Client: The target is nitrogen regulatory protein PII from Trichococcus: MKEVTAIIRLNKVTETKQKLAAGGFPGFTCRKVFGRGKNPLIGRDFRETVGHSVLMPKRMFTIVTEDEHVENVIGILLAVNSTGQAGDGKIFVQTIAREYQVRRA

The starting design is a 93-residue minibinder: GIKSIIPLMDDNGKPMIRVKLTEKAAAKVLRRIVKDEKVDVSVDAVMQQAKDIGSAVIKIDDKRSVDVEKEGDDFELYIPVSLLSFDLLEAAN

Modelled complex:
Amino acid sequence: MKEVTAIIRLNKVTETKQKLAAGGFPGFTCRKVFGRGKNPLIGRDFRETVGHSVLMPKRMFTIVTEDEHVENVIGILLAVNSTGQAGDGKIFVQTIAREYQVRRA
Amino acid sequence: GIKSIIPLMDDNGKPMIRVKLTEKAAAKVLRRIVKDEKVDVSVDAVMQQAKDIGSAVIKIDDKRSVDVEKEGDDFELYIPVSLLSFDLLEAAN
Repeated sequence: MKEVTAIIRLNKVTETKQKLAAGGFPGFTCRKVFGRGKNPLIGRDFRETVGHSVLMPKRMFTIVTEDEHVENVIGILLAVNSTGQAGDGKIFVQTIAREYQVRRA
Repeated sequence: GIKSIIPLMDDNGKPMIRVKLTEKAAAKVLRRIVKDEKVDVSVDAVMQQAKDIGSAVIKIDDKRSVDVEKEGDDFELYIPVSLLSFDLLEAAN
């Protein structure tokens, strides 16, 4: 079992939710995050005016899925979120060593 | 009305704000932006989508969008500063 984590643009959130659900992955979490990319304030005067503490709104999706579905999840995420421009985000895949269901029968 | 305003930066390094609003105030602000920017979008449909799935987006042009998120009984709008005016802030009151 794998955990797929994607940090994506705010304006891609709605389509990402829709495409994940349509692709058979309606179970995900989405968190508000705020960050700086590798190239903060490039070509902007804000560094002089606003200071260096202003952040960009991003969203972090977490999808837990079986190993055989990981590439499909990644494919959906890339299809929606890849624009070829800086700030497209990142996808991380981690192995879940153990999983326990909190609900006990 | 307006419950909070937070300064942020968009993906292109341009200024934006997050504004937390009541449902009625959010709809008024979005209608003004849609009218001023001549965007062919139903604000009622945008608000309903945000209620149904938690978020919606209005594309203004190739570089700018207004993102709408449901936050409890309220809404958070992410608005590029280039779309703001004093008249727009009055519409939120």

Where does it sit?

Consultant: Mainly its strands meet the target, at a site with hydrophobic residues (L10, F34, F46, V54 to P57), polar ones (N11, T14, Q18) and basic ones (R9, K17, K32, K58, R59). Every structure and outcome here is a prediction, and none rests on a binding measurement.

Client: The first candidate has D10S and E69R. Binder D10 grazes target M56, and E69, on strand 4, forms a salt bridge with target R59. What happens?

Consultant: The pair is predicted to weaken binding greatly, and no reliable pose emerges. Arginine probably turns attraction to R59 into repulsion, though D10S may contribute. The start remains the baseline, the best design so far, on which each candidate is built.

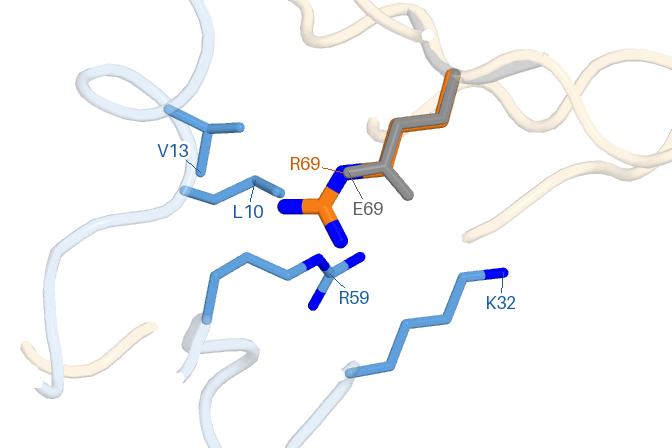
E69R on the baseline's pose near target L10, V13, K32 and R59, with the old side chain gray, the new one orange and target residues blue. Each close-up shows one of several predicted models, with close polar atoms joined by dashes; the text counts only contacts that most of the models share.

Client: What about N12D, D67L and V81F? Only D67, on strand 4, has steady contacts, with target L10 and N11.

Consultant: This candidate is superior by the score and becomes the baseline. L67 lies against target L10 and V13, D12 brushes target I42, and F81 has no steady partner. Binder M9 also gains target R47, and E69 adds a bridge to target K32. A nonpolar residue plausibly suits L10 better than a charge does, but no substitution is isolated.

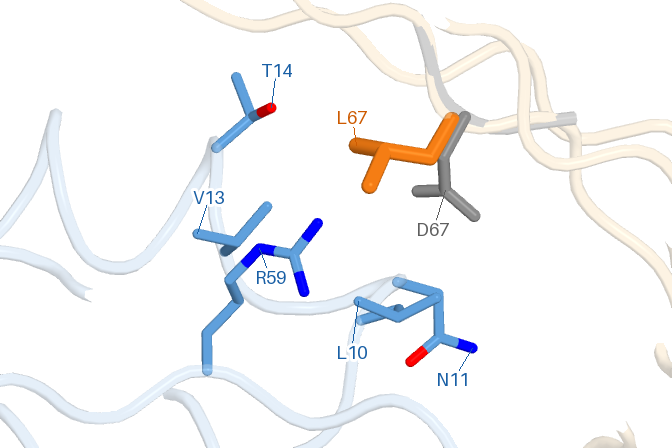
D67L beside target L10, N11 and V13.

Client: Next are R18S, E69T and E71T. R18 sits near the like charge of target K32, both glutamates pair with K32, and E69 also reaches target R59.

Consultant: Predicted affinity is far lower, with no dependable placement. Losing the salt bridges probably outweighs any relief of repulsion.

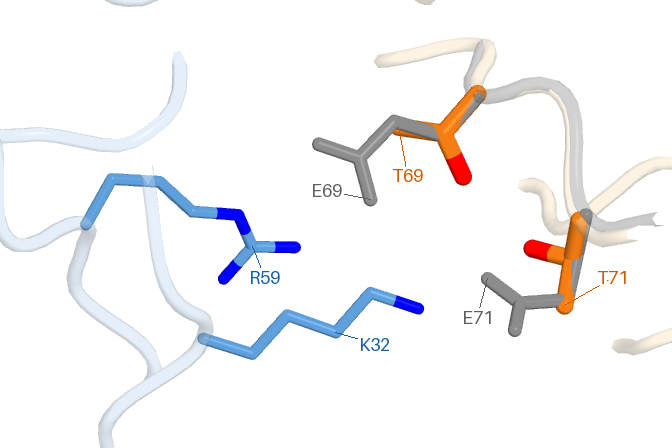
E69T and E71T on the baseline's pose, with target K32 and R59.

Client: And S55D with E71D? S55, on strand 3, hydrogen-bonds to target T14 and K17, while E71 bridges to target K32.

Consultant: They are computed to be unfavorable. D55 keeps a bond to T14 and gains a salt bridge with K17, but binder A56 loses its backbone bond to T14. D71 loses K32, presumably because aspartate is too short. The new bridge apparently cannot cover these losses.

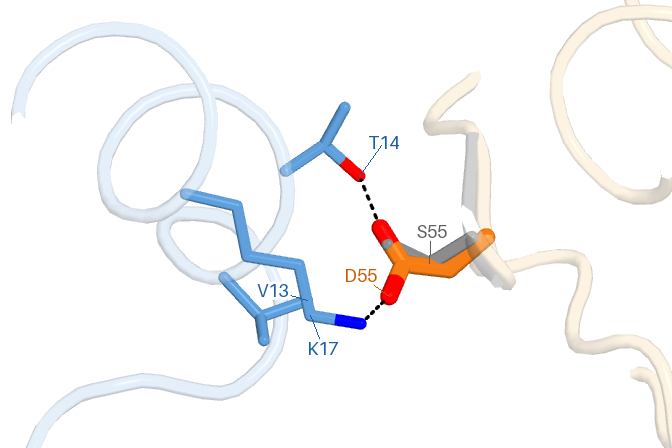
S55D beside target V13, T14 and K17.

Client: How do E69Q and E76Q fare? E69 pairs with target K32 and R59, and E76, on strand 5, with K32.

Consultant: They are predicted to impair binding severely, leaving the pose uncertain. Glutamine has roughly glutamate's size without its charge, which suggests that charge matters at one or both positions.

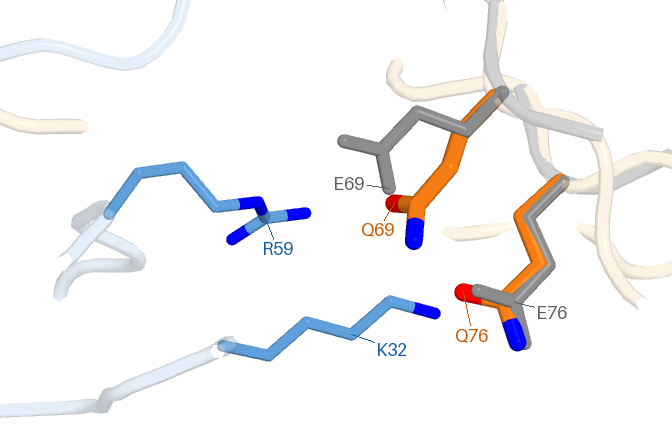
E69Q and E76Q on the baseline's pose, with target K32 and R59.

Client: Consider L8Q, P15L and E76L. L8, on strand 1, rests on target F34 and P57, P15 on target F46, and E76 bridges to target K32.

Consultant: The candidate is far inferior by the score, with no convincing complex. It puts a polar group into a hydrophobic contact, replaces a rigid proline and removes an acid. Any of these could be responsible.

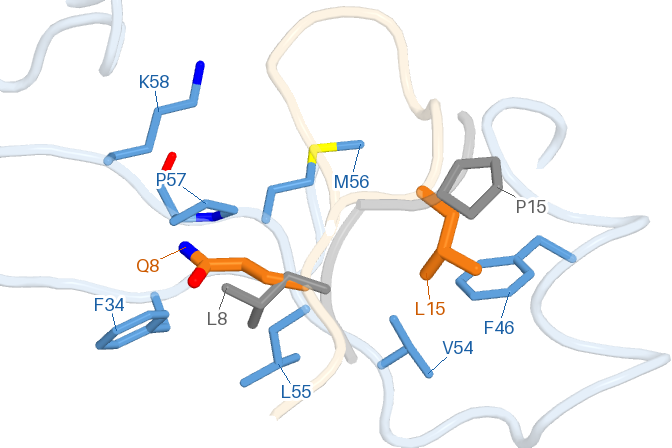
L8Q and P15L on the baseline's pose, near target F34, F46 and P57.

Client: What of I6M and V57L? I6 has no steady target contact, and V57, on strand 3, touches target N11.

Consultant: They are predicted to strengthen binding, and both join the baseline. M6 still lacks a steady partner, L57 still meets N11, and binder R18 is no longer close to target K32. Less repulsion or a snugger fit might help, but the contacts give no clear explanation.

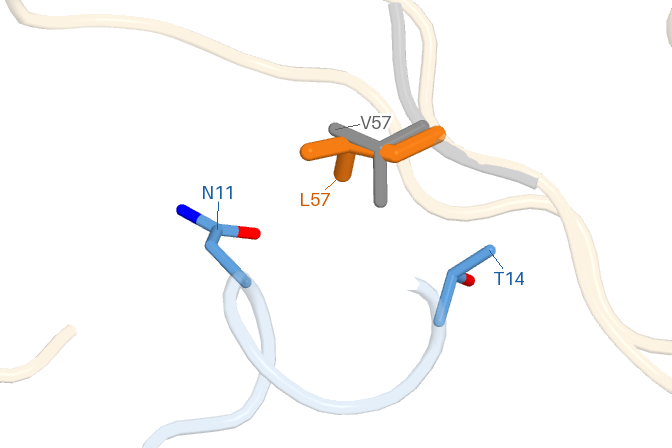
V57L beside target N11 and T14.

Client: Then D11E and I53V? Loop residue D11 bridges to target R9 and K58. I53, on helix 2, touches target Q18 and makes a backbone hydrogen bond with target K17.

Consultant: Predicted affinity is lower. E11 keeps both bridges, and binder Y78 gains contact with target P57. V53 leans on K17 but loses the hydrogen bond and Q18. That may be the cost, though the longer acid could also fit less well.

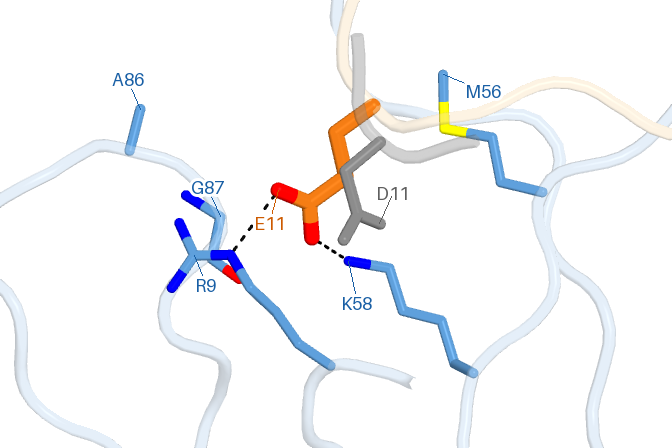
D11E beside target R9, M56 and K58.

Client: And D10T with Y78K? D10 skims target M56, while Y78, on strand 5, covers target L10 and hydrogen-bonds to target R59.

Consultant: These are computed to be highly unfavorable, and the binder has no trustworthy pose. Lysine removes the aromatic ring and brings positive charge toward R59, a likely penalty that cannot be separated from D10T.

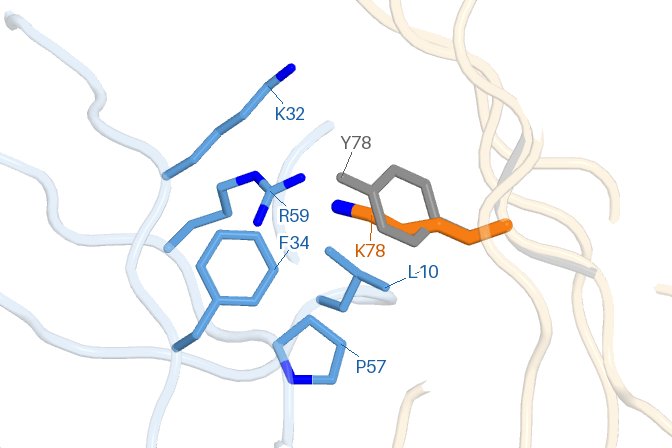
Y78K on the baseline's pose, near target L10, P57 and R59.

Client: What about L8I and Q49S? L8 nestles against target F34, L55 and P57, and Q49 only grazes target T14 and Q18.

Consultant: They are predicted to weaken binding sharply, with no reliable arrangement. Isoleucine branches closer to the backbone than leucine, so this patch may need a particular shape as well as hydrophobicity. Q49S might also unsettle helix 2.

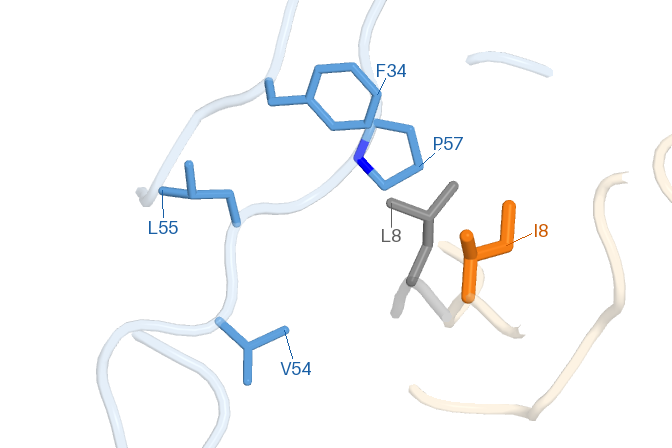
L8I among target F34, V54, L55 and P57.

Client: Next come L57I and L67R. L57 touches target N11, and L67 touches target L10 and V13.

Consultant: Predicted affinity is much lower, and the pose is unresolved. Arginine would put a charge on a hydrophobic patch near target R59, and isoleucine may fit poorly against N11.

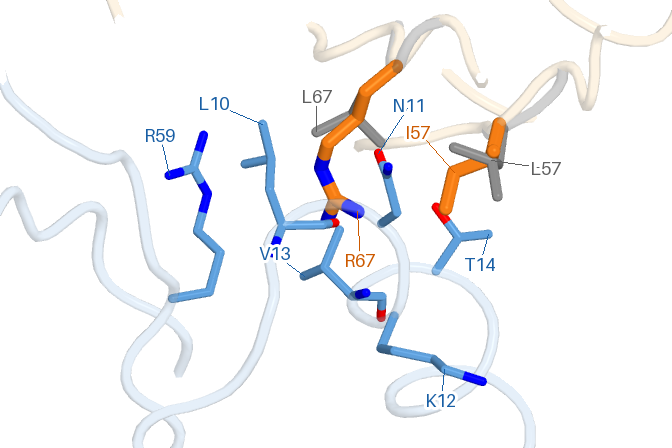
L67R and L57I on the baseline's pose, near target L10, N11, V13 and R59.

Client: Suppose L57I comes with S55L instead, where the serine hydrogen-bonds to target T14 and K17?

Consultant: That is far inferior by the score, without a credible pose. Leucine cannot make those side-chain bonds. However, both candidates share L57I, so it could contribute to both results.

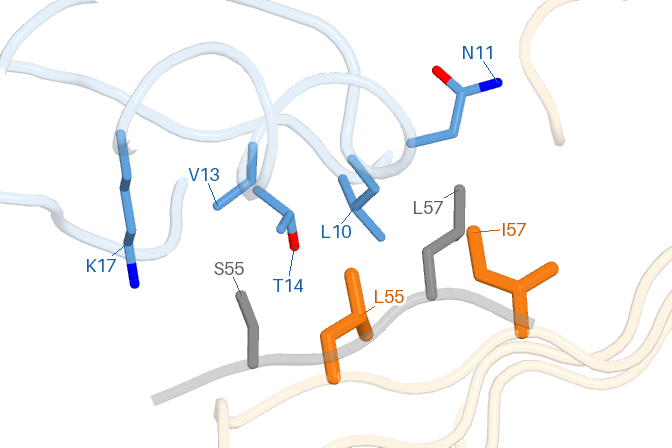
S55L and L57I near target N11, T14 and K17.

Client: How about P15W and L67F? P15, on strand 2, lies against target F46, and L67 against target L10 and V13.

Consultant: The pair is predicted to impair binding. F67 keeps both partners, but W15 loses F46 and merely brushes target R44, while binder R18 again approaches target K32. The bulkier rings seem to add little to offset this.

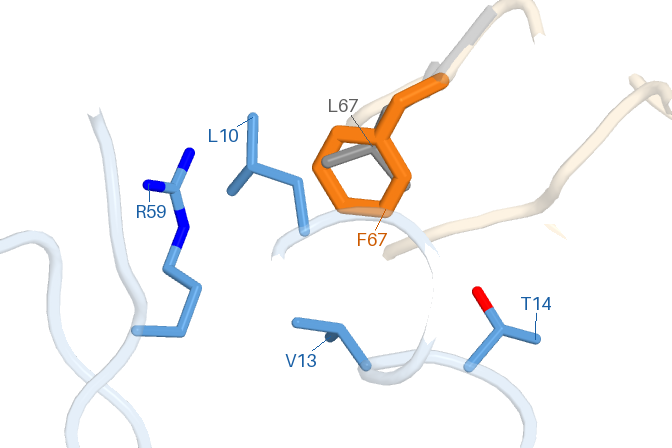
L67F beside target L10, V13, T14 and R59.

Client: And D11E, L57W and E69D? On the target, D11 pairs with R9 and K58, L57 meets N11, and E69 pairs with K32 and R59.

Consultant: The combination is computed to be strongly unfavorable, with no dependable complex. Every charge is preserved, so the likely trouble is geometry, either the acids' altered reach or tryptophan's bulk.

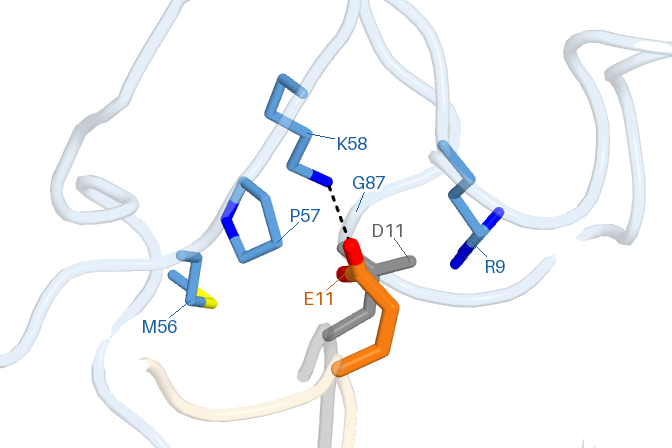
D11E near target R9, P57 and K58.

Client: What do G13S and R18M do on strand 2? G13 lightly touches target I42, G43 and F46, and R18 grazes target F34.

Consultant: They are inferior by the score. S13 settles against I42, and M18 has no steady contact. The contacts do not explain this well; glycine's backbone freedom may matter.

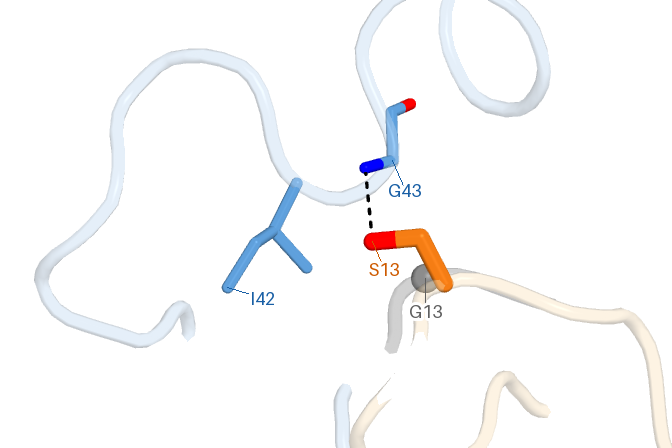
G13S beside target I42 and G43.

Client: Then V29I and L67A? V29, on helix 1, has no steady target contact, and L67 rests on target L10 and V13.

Consultant: They are predicted to improve binding and enter the baseline. I29 makes no steady contact, and A67 keeps only L10. Binder M9 gains target L55 and Y78 gains target P57, while I53 loses target Q18. Alanine may let the sheet settle differently, though I29 could act through the fold.

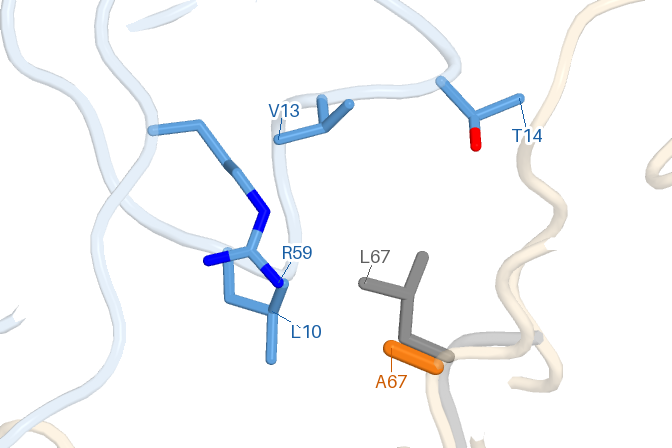
L67A beside target L10, V13, T14 and R59.

Client: What about E69Q with E76R? E69 now bridges only to target R59, and E76 to target K32.

Consultant: Predicted affinity is far lower, and no pose is reliable. Neutralizing one acid and reversing the other probably spoils the match to this basic patch.

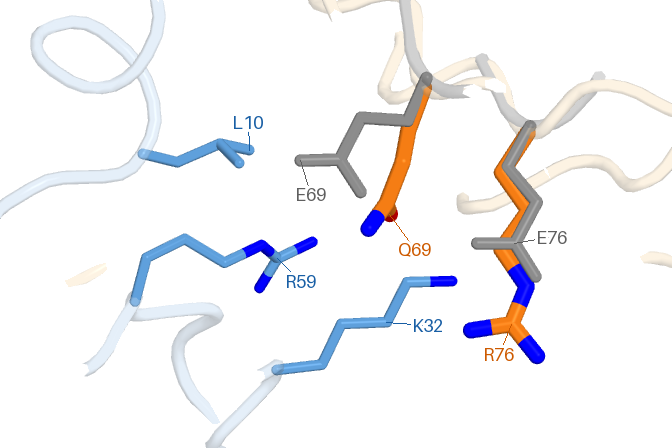
E69Q and E76R on the baseline's pose, with target L10, K32 and R59.

Client: And G13D with L57M? G13 skims target I42, G43 and F46, and L57 sits against target N11.

Consultant: They are predicted to weaken binding greatly. D13 only brushes target I42 and M56, and M57 only grazes target N11 and T14. Binder M9 loses its packing against target L55 and M56, suggesting that the disturbance spreads to strand 1.

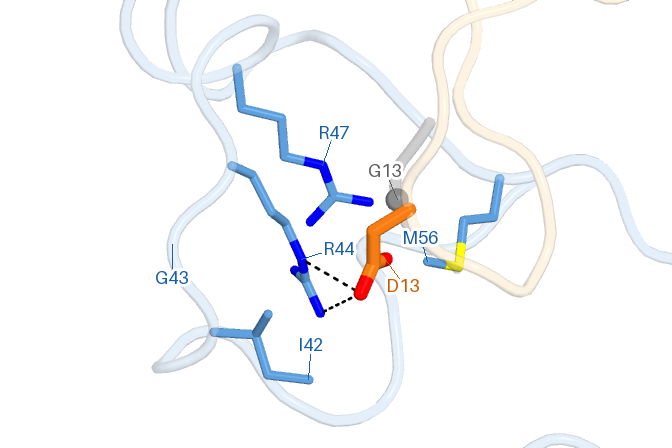
G13D near target I42, G43 and M56.

Client: Which design comes out best overall?

Consultant: The one carrying I6M, N12D, V29I, V57L, D67A and V81F: GIKSIMPLMDDDGKPMIRVKLTEKAAAKILRRIVKDEKVDVSVDAVMQQAKDIGSALIKIDDKRSVAVEKEGDDFELYIPFSLLSFDLLEAAN

It is far superior to the start by the score, and its interface is predicted with confidence.

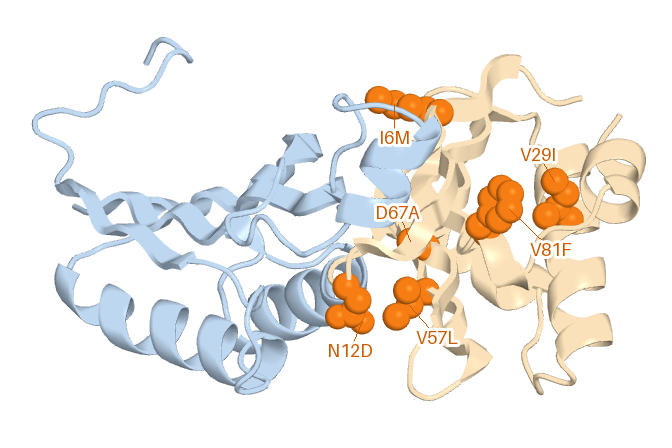
The final complex, with the target pale blue, the binder pale orange and side chains that differ from the start as orange spheres.

Client: So what does this target want from a binder?

Consultant: The predictions favor acids facing its basic residues: binder D11 at target R9 and K58, E69 at R59, and E71 and E76 at K32. They also favor hydrophobic packing, with binder L8 on target F34 and P57, M16 on P57, and P15 on F46. Binder M9 lies along target V54 to M56, bonding backbone to backbone with L55, and Y78 covers target L10 and P57 while hydrogen-bonding to R59.

Along the target's helical stretch, they favor a small polar binder residue, S55, at target T14 and K17, supported by backbone hydrogen bonds involving binder I53 and A56. Leucine suits binder position 57, against target N11, and a small nonpolar residue suits position 67, against target L10.

Because the substitutions come in groups, individual preferences are inferences. Still, the predictions argue against neutralizing or shortening the glutamates, adding positive charge near target K32 and R59, enlarging binder G13 or P15, and assuming that isoleucine can stand in for leucine.